# Substitutions in a minibinder against YceD

The target was the bacterial large ribosomal RNA subunit accumulation protein YceD.

Target sequence: MSQPRLIDGLQFARGAETLKGSLDLSRLPRLAEMRCVIQCLSYELRGRTDVQGRCWLQVSGDGALTLECQRCLKPVTFPLAFRAELLLAESEREIEAADDEFDRVLASKAMHVDRLVEDEVILALPMVPRHEQCSDGQGGTKAGKPSPFAELAKLKRIQ

Starting binder sequence: PKIAETFIEALSFVRKGYFRPGIALIEGLTKEPEKLPRQFSPRQREVAKKFLENPDPDVRKAFKELLETVERNQ

Predicted starting complex, target first:
């Protein structure tokens, strides 16, 4: 089983190469620090060129993550799906000169696949993970009805 | 690419509830205003806008200043 984790970005795109895989937390250090659990994260990285000769990486994936609910601190599971089109830039100057809405990444001969996928996961995560309705009912309501104790607790949680 | 990497690291801190380290990273990006519009991608800007609704007022302030700095230096 190959553990390449590195690609030559421009070569990968020009060769129209495809890399499929799965990841767990042992390969995703920034996600591991979030106290999350990854359930079957699958990804696909596809290189291509367009009619103008520009090189692209398509990064896609799906799975599920379990995070701590910010309201009740019990596990909550979210479906995870992402798809990104990244335009490979040959230099930082190319990125700086751009005036379009394309997502650019700097190409190199040793681009880290796990990090590219991890970046996409981090961008796709919810800002505040929580259940729509927590089972313990403490300090929260389903719709817009704050508990007096939740308000007081917020005021005492300085810093 | 350093700006994008720092932004993503800041997101991971804020999502974990470590607001002070995350805010510090965002403030560091704001101190390099000429590079932000070119290296802070449109997709990353859209993600940053979601943090304008974060419950923590210091997180909201840091992300607001970052986005305003991008706008001023286009």
């Amino acid at each position: 089983m190959s553990q390449p984790r590195l690609i030559d970005g421009l070569q990968f795109a020009r060769g129209a190469e495809t890399l499929k895989g799965s990841l767990d937390l042992s390969r995703l250090p920034r996600l591991a620090e979030m106290r999350c659990v990854i359930q079957c994260l699958s990804y696909e990285l596809r290189g291509r060129t367009d009619v103008q000769g520009r090189c692209w990486l398509q990064v896609s994936g799906d799975g599920a993550l379990t995070l701590e609910c910010q309201r009740c601190l019990k596990p909550v599971t979210f479906p995870l799906a992402f798809r990104a089109e990244l335009l490979l830039a040959e230099s930082e100057r190319e990125i700086e000169a751009a005036d379009d809405e394309f997502d650019r990444v700097l190409a190199s001969k040793a681009m880290h696949v796990d990090r590219l996928v991890e970046d996409e996961v981090i961008l796709a995560l919810p800002m505040v993970p929580r259940h729509e309705q927590c089972s313990d009912g403490q300090g929260g309501t389903k719709a817009g009805k704050p508990s007096p104790f939740a308000e007081l607790a917020k005021l005492k949680r300085i810093q | 690419p350093k700006i994008a990497e720092t932004f993503i690291e800041a997101l991971s801190f804020v999502r974990k509830g470590y607001f002070r380290p995350g805010i510090a990273l965002i403030e560091g990006l704001t101190k390099e205003p000429e590079k932000l519009p070119r290296q802070f991608s449109p997709r990353q800007r859209e993600v940053a806008k979601k943090f304008l609704e974060n419950p923590d007022p210091d997180v909201r302030k840091a992300f607001k200043e970052l986005l305003e700095t991008v706008e001023r230096n286009q």

All structures and binding effects described here were computed rather than measured.

## Leu11→His

In the starting binder, the first baseline, Leu11 of helix 1 rested against target Ile122. After Leu11→His, the binder was predicted to hold the target about as tightly as the baseline did. Histidine hydrogen-bonded to the backbone of target Ile122 and reached Leu125 and Met127, but the pose shifted and binder Arg15 lost its hydrogen bonds to the target backbone. These changes may have cancelled out, and leucine stayed.

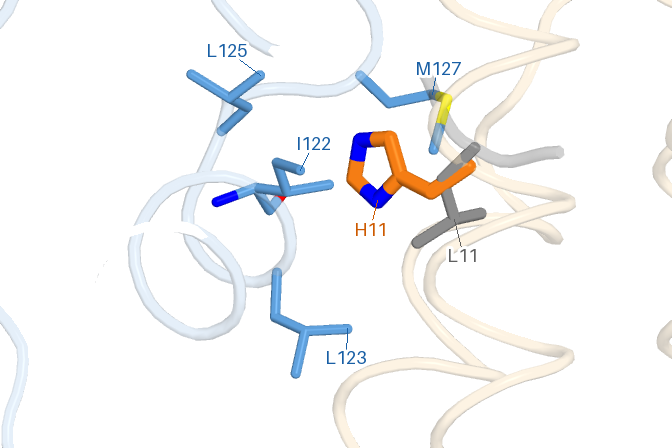
Leu11→His, with the old side chain in gray, the new one in orange, and target Ile122, Leu123, Leu125 and Met127 in blue. The close-ups each come from a single predicted structure, whose polar contacts are dashed; the text follows the consensus of the predictions, so the two can differ.

## Ile8→Arg and Asn54→Thr

Binder Ile8, in helix 1, lay against target Asp119 and Ile122, while the binder's loop residue Asn54 touched target Met127. Ile8→Arg with Asn54→Thr was predicted to impair binding severely. No reliable pose emerged, and the effects of the two substitutions could not be separated.

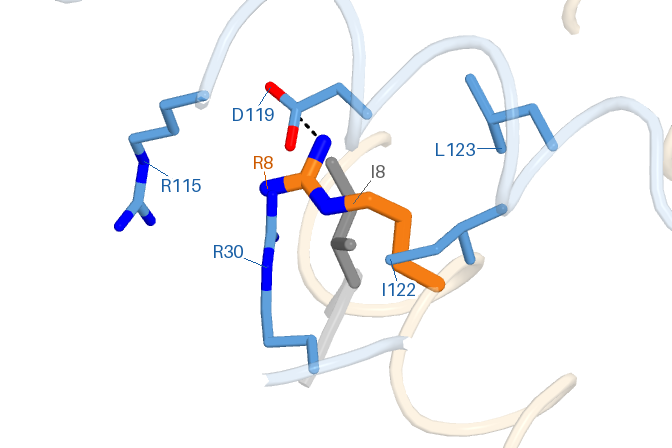
Ile8→Arg near target Arg30, Arg115, Asp119, Ile122 and Leu123.

## Ile8→Lys

Ile8→Lys changed only the isoleucine facing target Asp119 and Ile122. The predicted binding verdict was strongly unfavorable. The complex could not be modelled with confidence, but a flexible, charged side chain probably made a poor replacement for isoleucine's nonpolar fit against the target helix, even with an aspartate nearby.

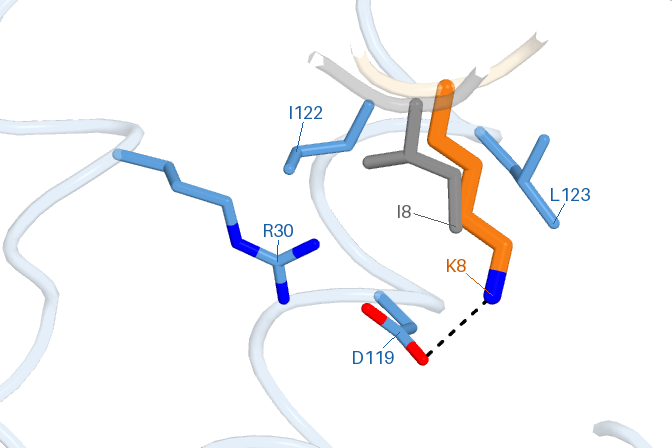
Ile8→Lys near target Arg30, Asp119, Ile122 and Leu123.

## Asn54→Asp

Asn54→Asp turned the binder's loop amide beside target Met127 into a carboxylate. Against the baseline, this design likely lost on predicted binding. Its pose was too uncertain to interpret. Since the two side chains are similar in shape, the added charge was a plausible cause.

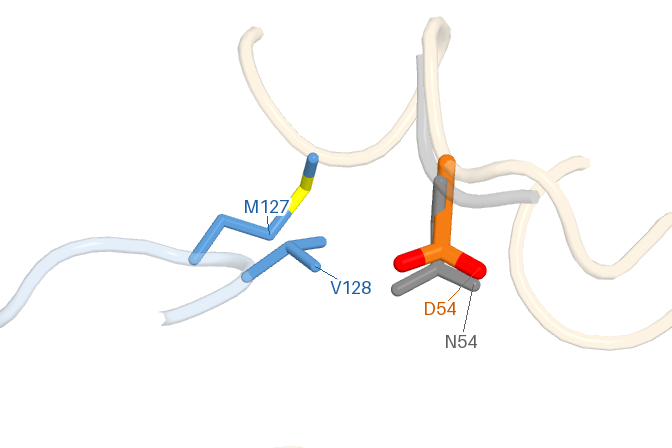
Asn54→Asp laid onto the baseline pose, beside target Met127 and Val128.

## Arg43→Ile

Binder Arg43, in helix 4, formed salt bridges with target Asp103 and Glu120. For Arg43→Ile, binding was expected to fall steeply. No dependable pose was found, but isoleucine cannot pair with carboxylates, which suggested that this acidic patch needed a positive partner.

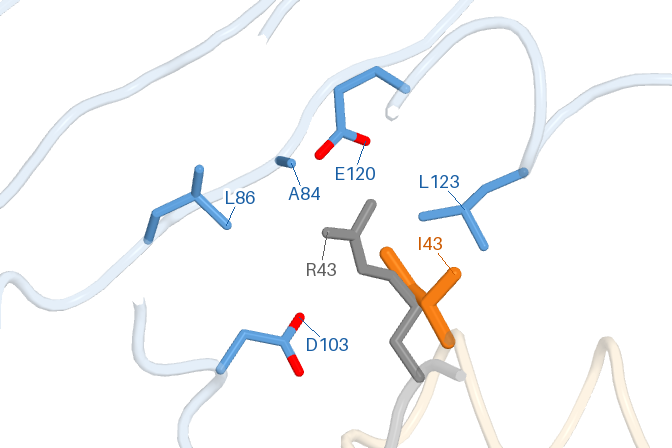
Arg43→Ile laid onto the baseline pose, near target Ala84, Asp103 and Glu120.

## Ser41→Asn and Glu53→Leu

The binder's loop residue Ser41 hydrogen-bonded to target Asp103, and its Glu53, in helix 4, grazed target Met127. After Ser41→Asn and Glu53→Leu, the modelled binder held on more loosely than the baseline. Its placement was uncertain. Asparagine may have been too long to reproduce the serine's hydrogen bond, although either substitution could have been responsible.

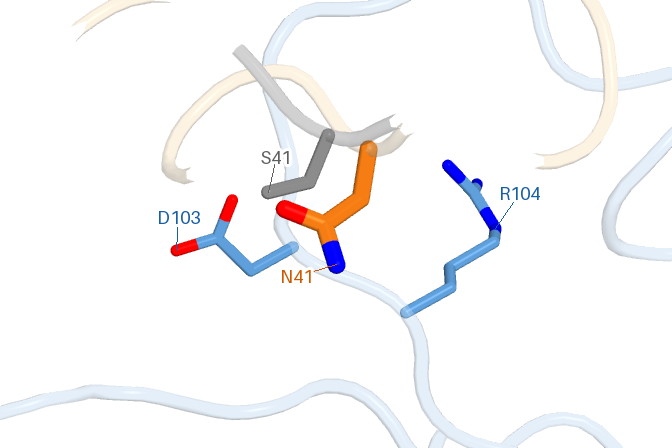
Ser41→Asn beside target Asp103 and Arg104.

## Ser12→Glu

Binder Ser12, in helix 1, made only glancing contact with target Met34. Ser12→Glu was predicted to improve binding greatly. The longer side chain lay against target Met34 and Arg30 and formed a salt bridge with the arginine. As the pose shifted, binder Lys2 paired with target Glu92, and binder Ile8 and Leu11 met target Leu123, although some other contacts lapsed. Reaching a complementary charge probably drove the gain, and this design became the baseline.

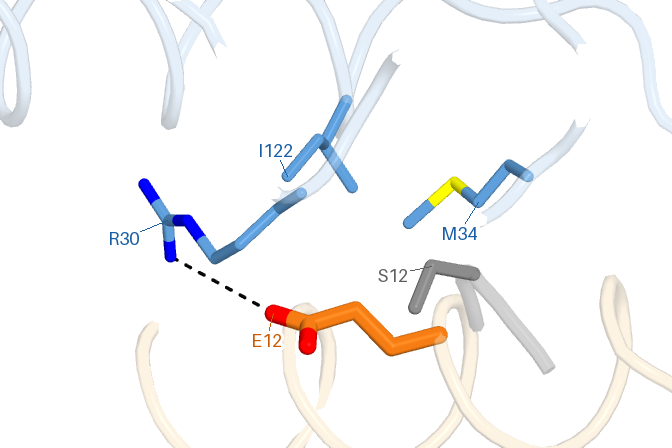
Ser12→Glu with target Arg30, Met34 and Ile122.

## Arg15→Trp

Binder Arg15, in helix 1, now touched target Met34 and Leu125 and hydrogen-bonded to the backbone of Pro126. For Arg15→Trp, the computed binding verdict was unfavorable. In a shifted pose, the ring reached target Leu67 and Pro129 and hydrogen-bonded to the backbone of Met34 instead. Broader packing apparently did not compensate for arginine's hold on the target loop.

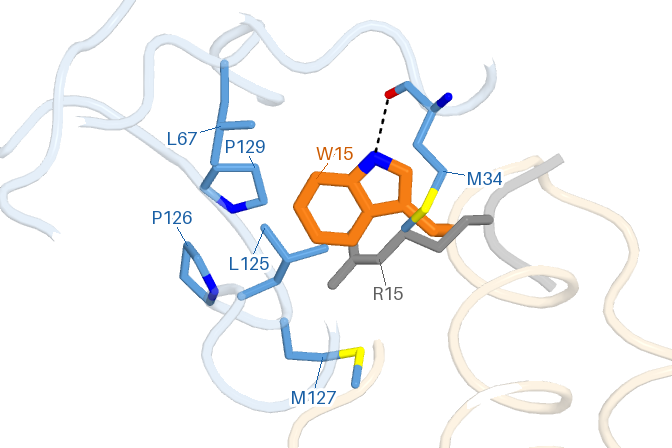
Arg15→Trp among target Met34, Leu67, Leu125, Pro126 and Pro129.

## Ile8→Leu and Asn54→Asp

Binder Ile8 sat against target Asp119, Ile122 and Leu123, and binder Asn54 against target Met127. Compared with the baseline, Ile8→Leu with Asn54→Asp likely lost on predicted binding, and by a wide margin. No trustworthy pose resulted. Asn54→Asp alone had cost less in the earlier baseline, hinting that position 8 depended on isoleucine's shape as well as its hydrophobicity, but leucine was not tested separately.

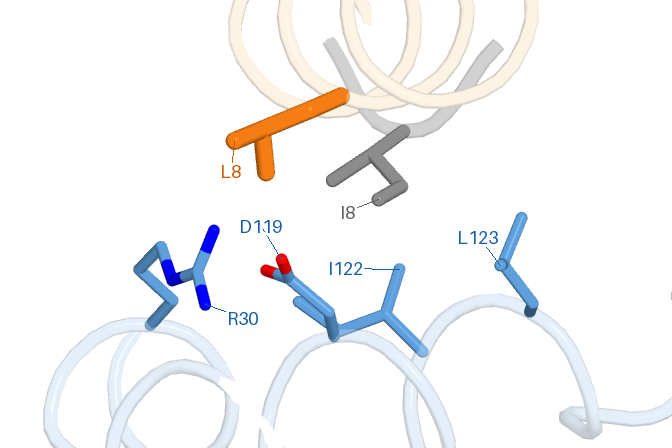
Ile8→Leu laid onto the baseline pose, near target Arg30, Asp119, Ile122 and Leu123.

## Ala4→Arg and Val47→Ala

Binder Ala4, in helix 1, brushed target Leu123, and binder Val47, in helix 4, packed against the same leucine. For Ala4→Arg with Val47→Ala, binding was expected to rise. Arg4 formed salt bridges with target Asp103 and Glu120 and leaned on Val105, while Ala47 kept the leucine contact. The pose shifted, bringing binder Phe7 onto target Leu123 and letting binder Gln39 hydrogen-bond to the backbone of target Ile95 and Glu96. Extra positive charge at the acidic patch was a plausible explanation, but the smaller residue at 47 may also have helped. Both substitutions entered the baseline.

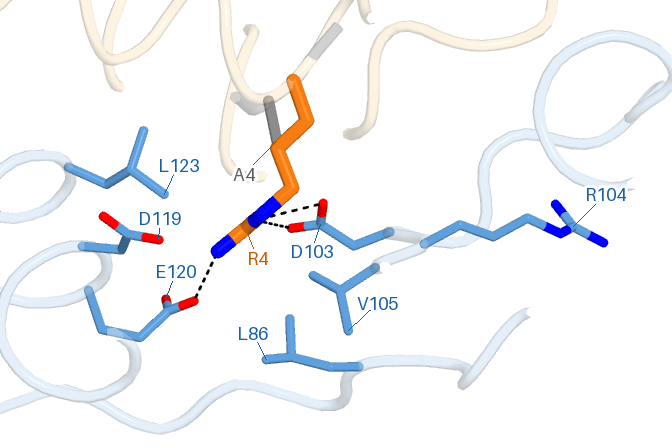
Ala4→Arg near target Asp103, Val105, Glu120 and Leu123.

## Phe51→Ile

Binder Phe51, in helix 4, lay against target Met127. After Phe51→Ile, the binder was predicted to hold the target more loosely than the baseline did. Isoleucine still touched the methionine, but elsewhere binder Gln39 lost its hydrogen bonds to the target backbone. An aromatic face may have suited the methionine sulfur better than a smaller aliphatic group.

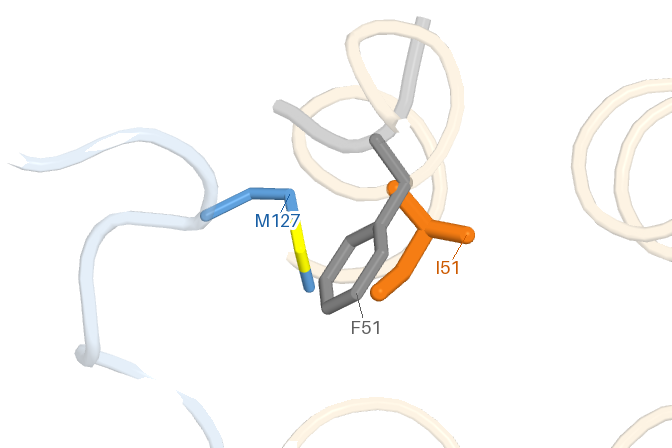
Phe51→Ile beside target Met127.

## Lys35→Arg

Binder Lys35, in helix 3, only just reached target Glu96. Lys35→Arg made little difference to predicted binding. Arginine settled against that glutamate, and binder Arg38 gained a backbone-to-backbone hydrogen bond with target Glu101. Either positive side chain seemed adequate here, and lysine was retained.

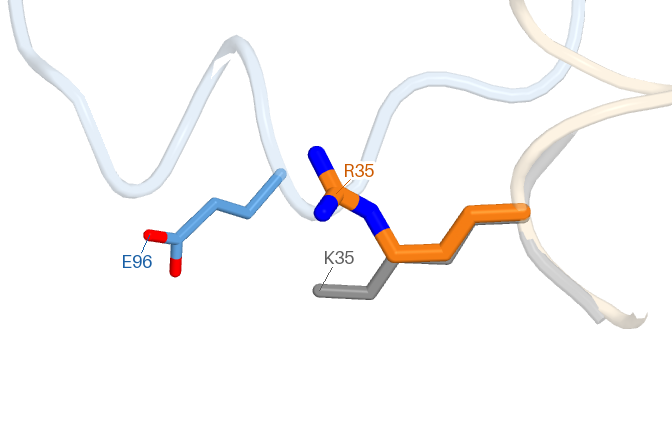
Lys35→Arg beside target Glu96.

## Arg15→Val

In this baseline, binder Arg15 touched target Met34, Leu125 and Met127 and hydrogen-bonded to the backbone of Leu125 and Pro126. For Arg15→Val, the predicted binding verdict was unfavorable. Valine scarcely reached the target, and binder Glu12 lost its salt bridge to target Arg30. Together with the tryptophan result, this suggested that the position needed a long hydrogen-bond donor able to engage the loop backbone.

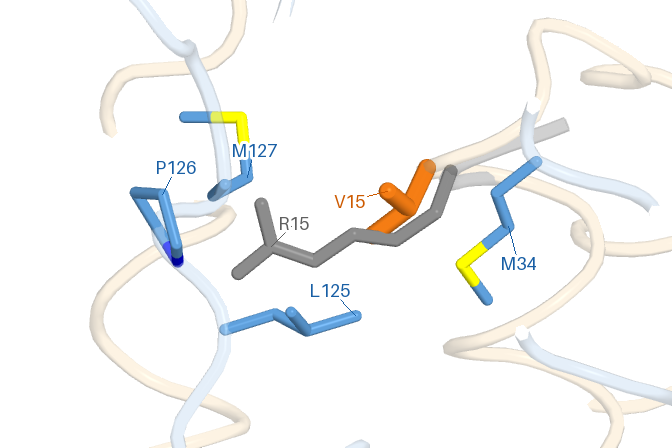
Arg15→Val near target Met34, Leu125, Pro126 and Met127.

## Arg38→Trp

Binder Arg38, in helix 3, formed a salt bridge with Asp99 in an acidic target loop. Against the baseline, Arg38→Trp likely tied on predicted binding. The ring spread across target Ala98, Asp99 and Asp100, perhaps trading charge pairing for packing of similar value. Arginine stayed.

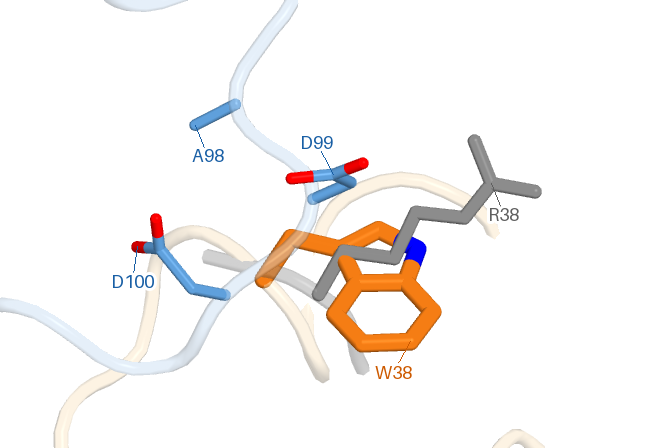
Arg38→Trp beside target Ala98, Asp99 and Asp100.

## Pro37→Gly

Binder Pro37, in helix 3, had no consistent contact with the target. For Pro37→Gly, binding was expected to rise. Glycine itself merely skimmed target Glu101, but neighboring binder Arg38 gained a hydrogen bond to the backbone of target Ala98. Removing the rigid proline may have let this segment adjust to the target loop. This design became the baseline.

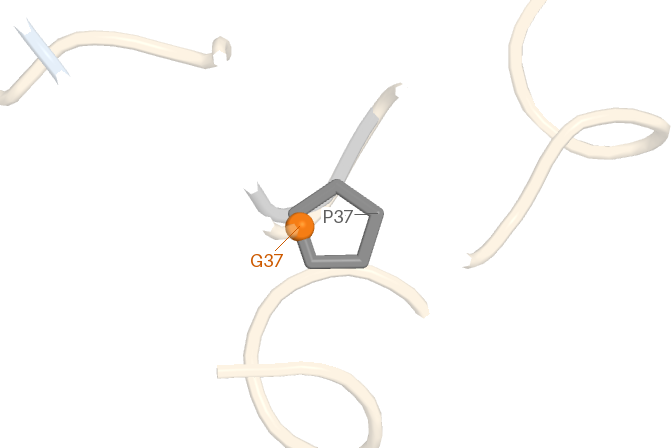
Pro37→Gly, with no target residue close enough to be drawn.

## Gln39→Ile

Binder Gln39, also in helix 3, hydrogen-bonded to the backbone of target Ile95, Glu96 and Ala98. After Gln39→Ile, the modelled binder held on about as tightly as the baseline. Isoleucine gave up those bonds, while binder Arg38 exchanged its salt bridge to target Asp99 for a hydrogen bond to the backbone of target Glu96. The contacts did not readily explain the tie, and glutamine was kept.

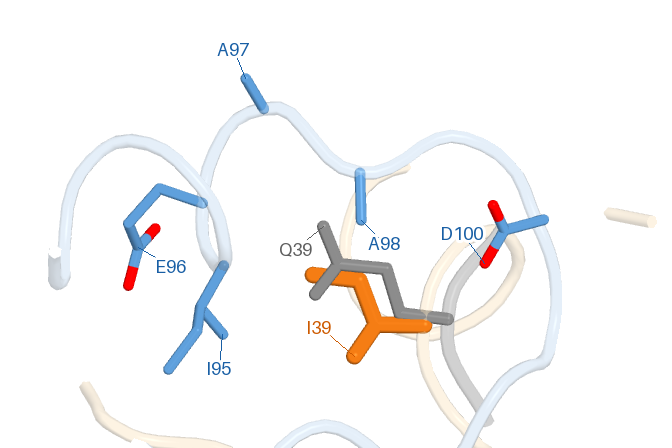
Gln39→Ile near target Ile95, Glu96 and Ala98.

## Ala47→Gly and Asn54→Met

Binder Ala47 touched target Leu123, and binder Asn54 touched target Met127. Ala47→Gly with Asn54→Met was predicted to impair binding. Methionine preserved the Met127 contact, whereas glycine nearly lost touch with Leu123, which binder Leu11 now met. Glycine may have weakened both the packing and helix 4, but neither substitution was isolated, and neither was kept.

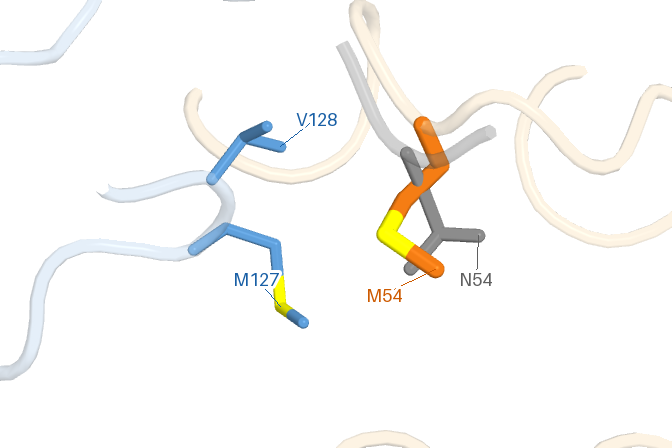
Asn54→Met beside target Met127 and Val128.

## The resulting binder and what YceD wants

The best design carried Ala4→Arg, Ser12→Glu, Pro37→Gly and Val47→Ala, and was predicted to bind far better than the starting binder.

Final binder sequence: PKIRETFIEALEFVRKGYFRPGIALIEGLTKEPEKLGRQFSPRQREAAKKFLENPDPDVRKAFKELLETVERNQ

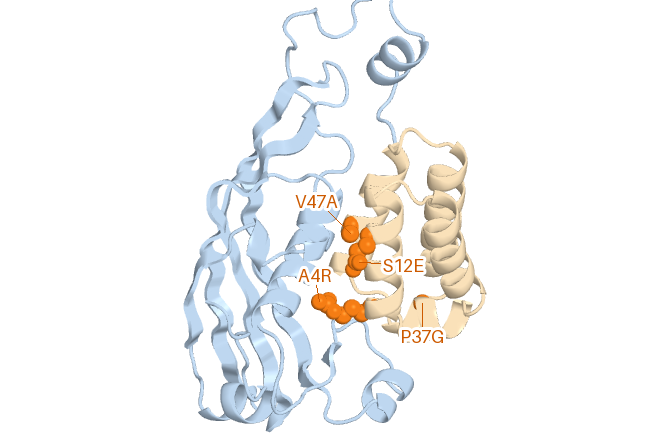
The whole final complex, with the target in pale blue, the binder in pale orange and the side chains that differ from the start as orange spheres.

The predictions favored a nonpolar center flanked by complementary charges. Binder Phe7, Ile8, Leu11 and Ala47 covered the target's Ile122 and Leu123, and aromatic binder Phe51 met target Met127. Around them, arginines at binder positions 4 and 43 served the target's acidic Asp103 and Glu120 patch, and glutamate at 12 paired with target Arg30. Arginine was preferred at binder position 15, where it bonded to the backbone of target Leu125 and Pro126, and glycine was preferred to proline at 37. Binder positions 11, 35, 38 and 39 each tolerated the one alternative tried.

The predictions argued against lysine at binder position 8, tryptophan or valine at 15, isoleucine at 43 or 51, and aspartate at 54. Arginine or leucine at 8, asparagine at 41, glycine at 47, leucine at 53, and threonine or methionine at 54 appeared only in unfavorable pairs, so the case for avoiding each was less certain.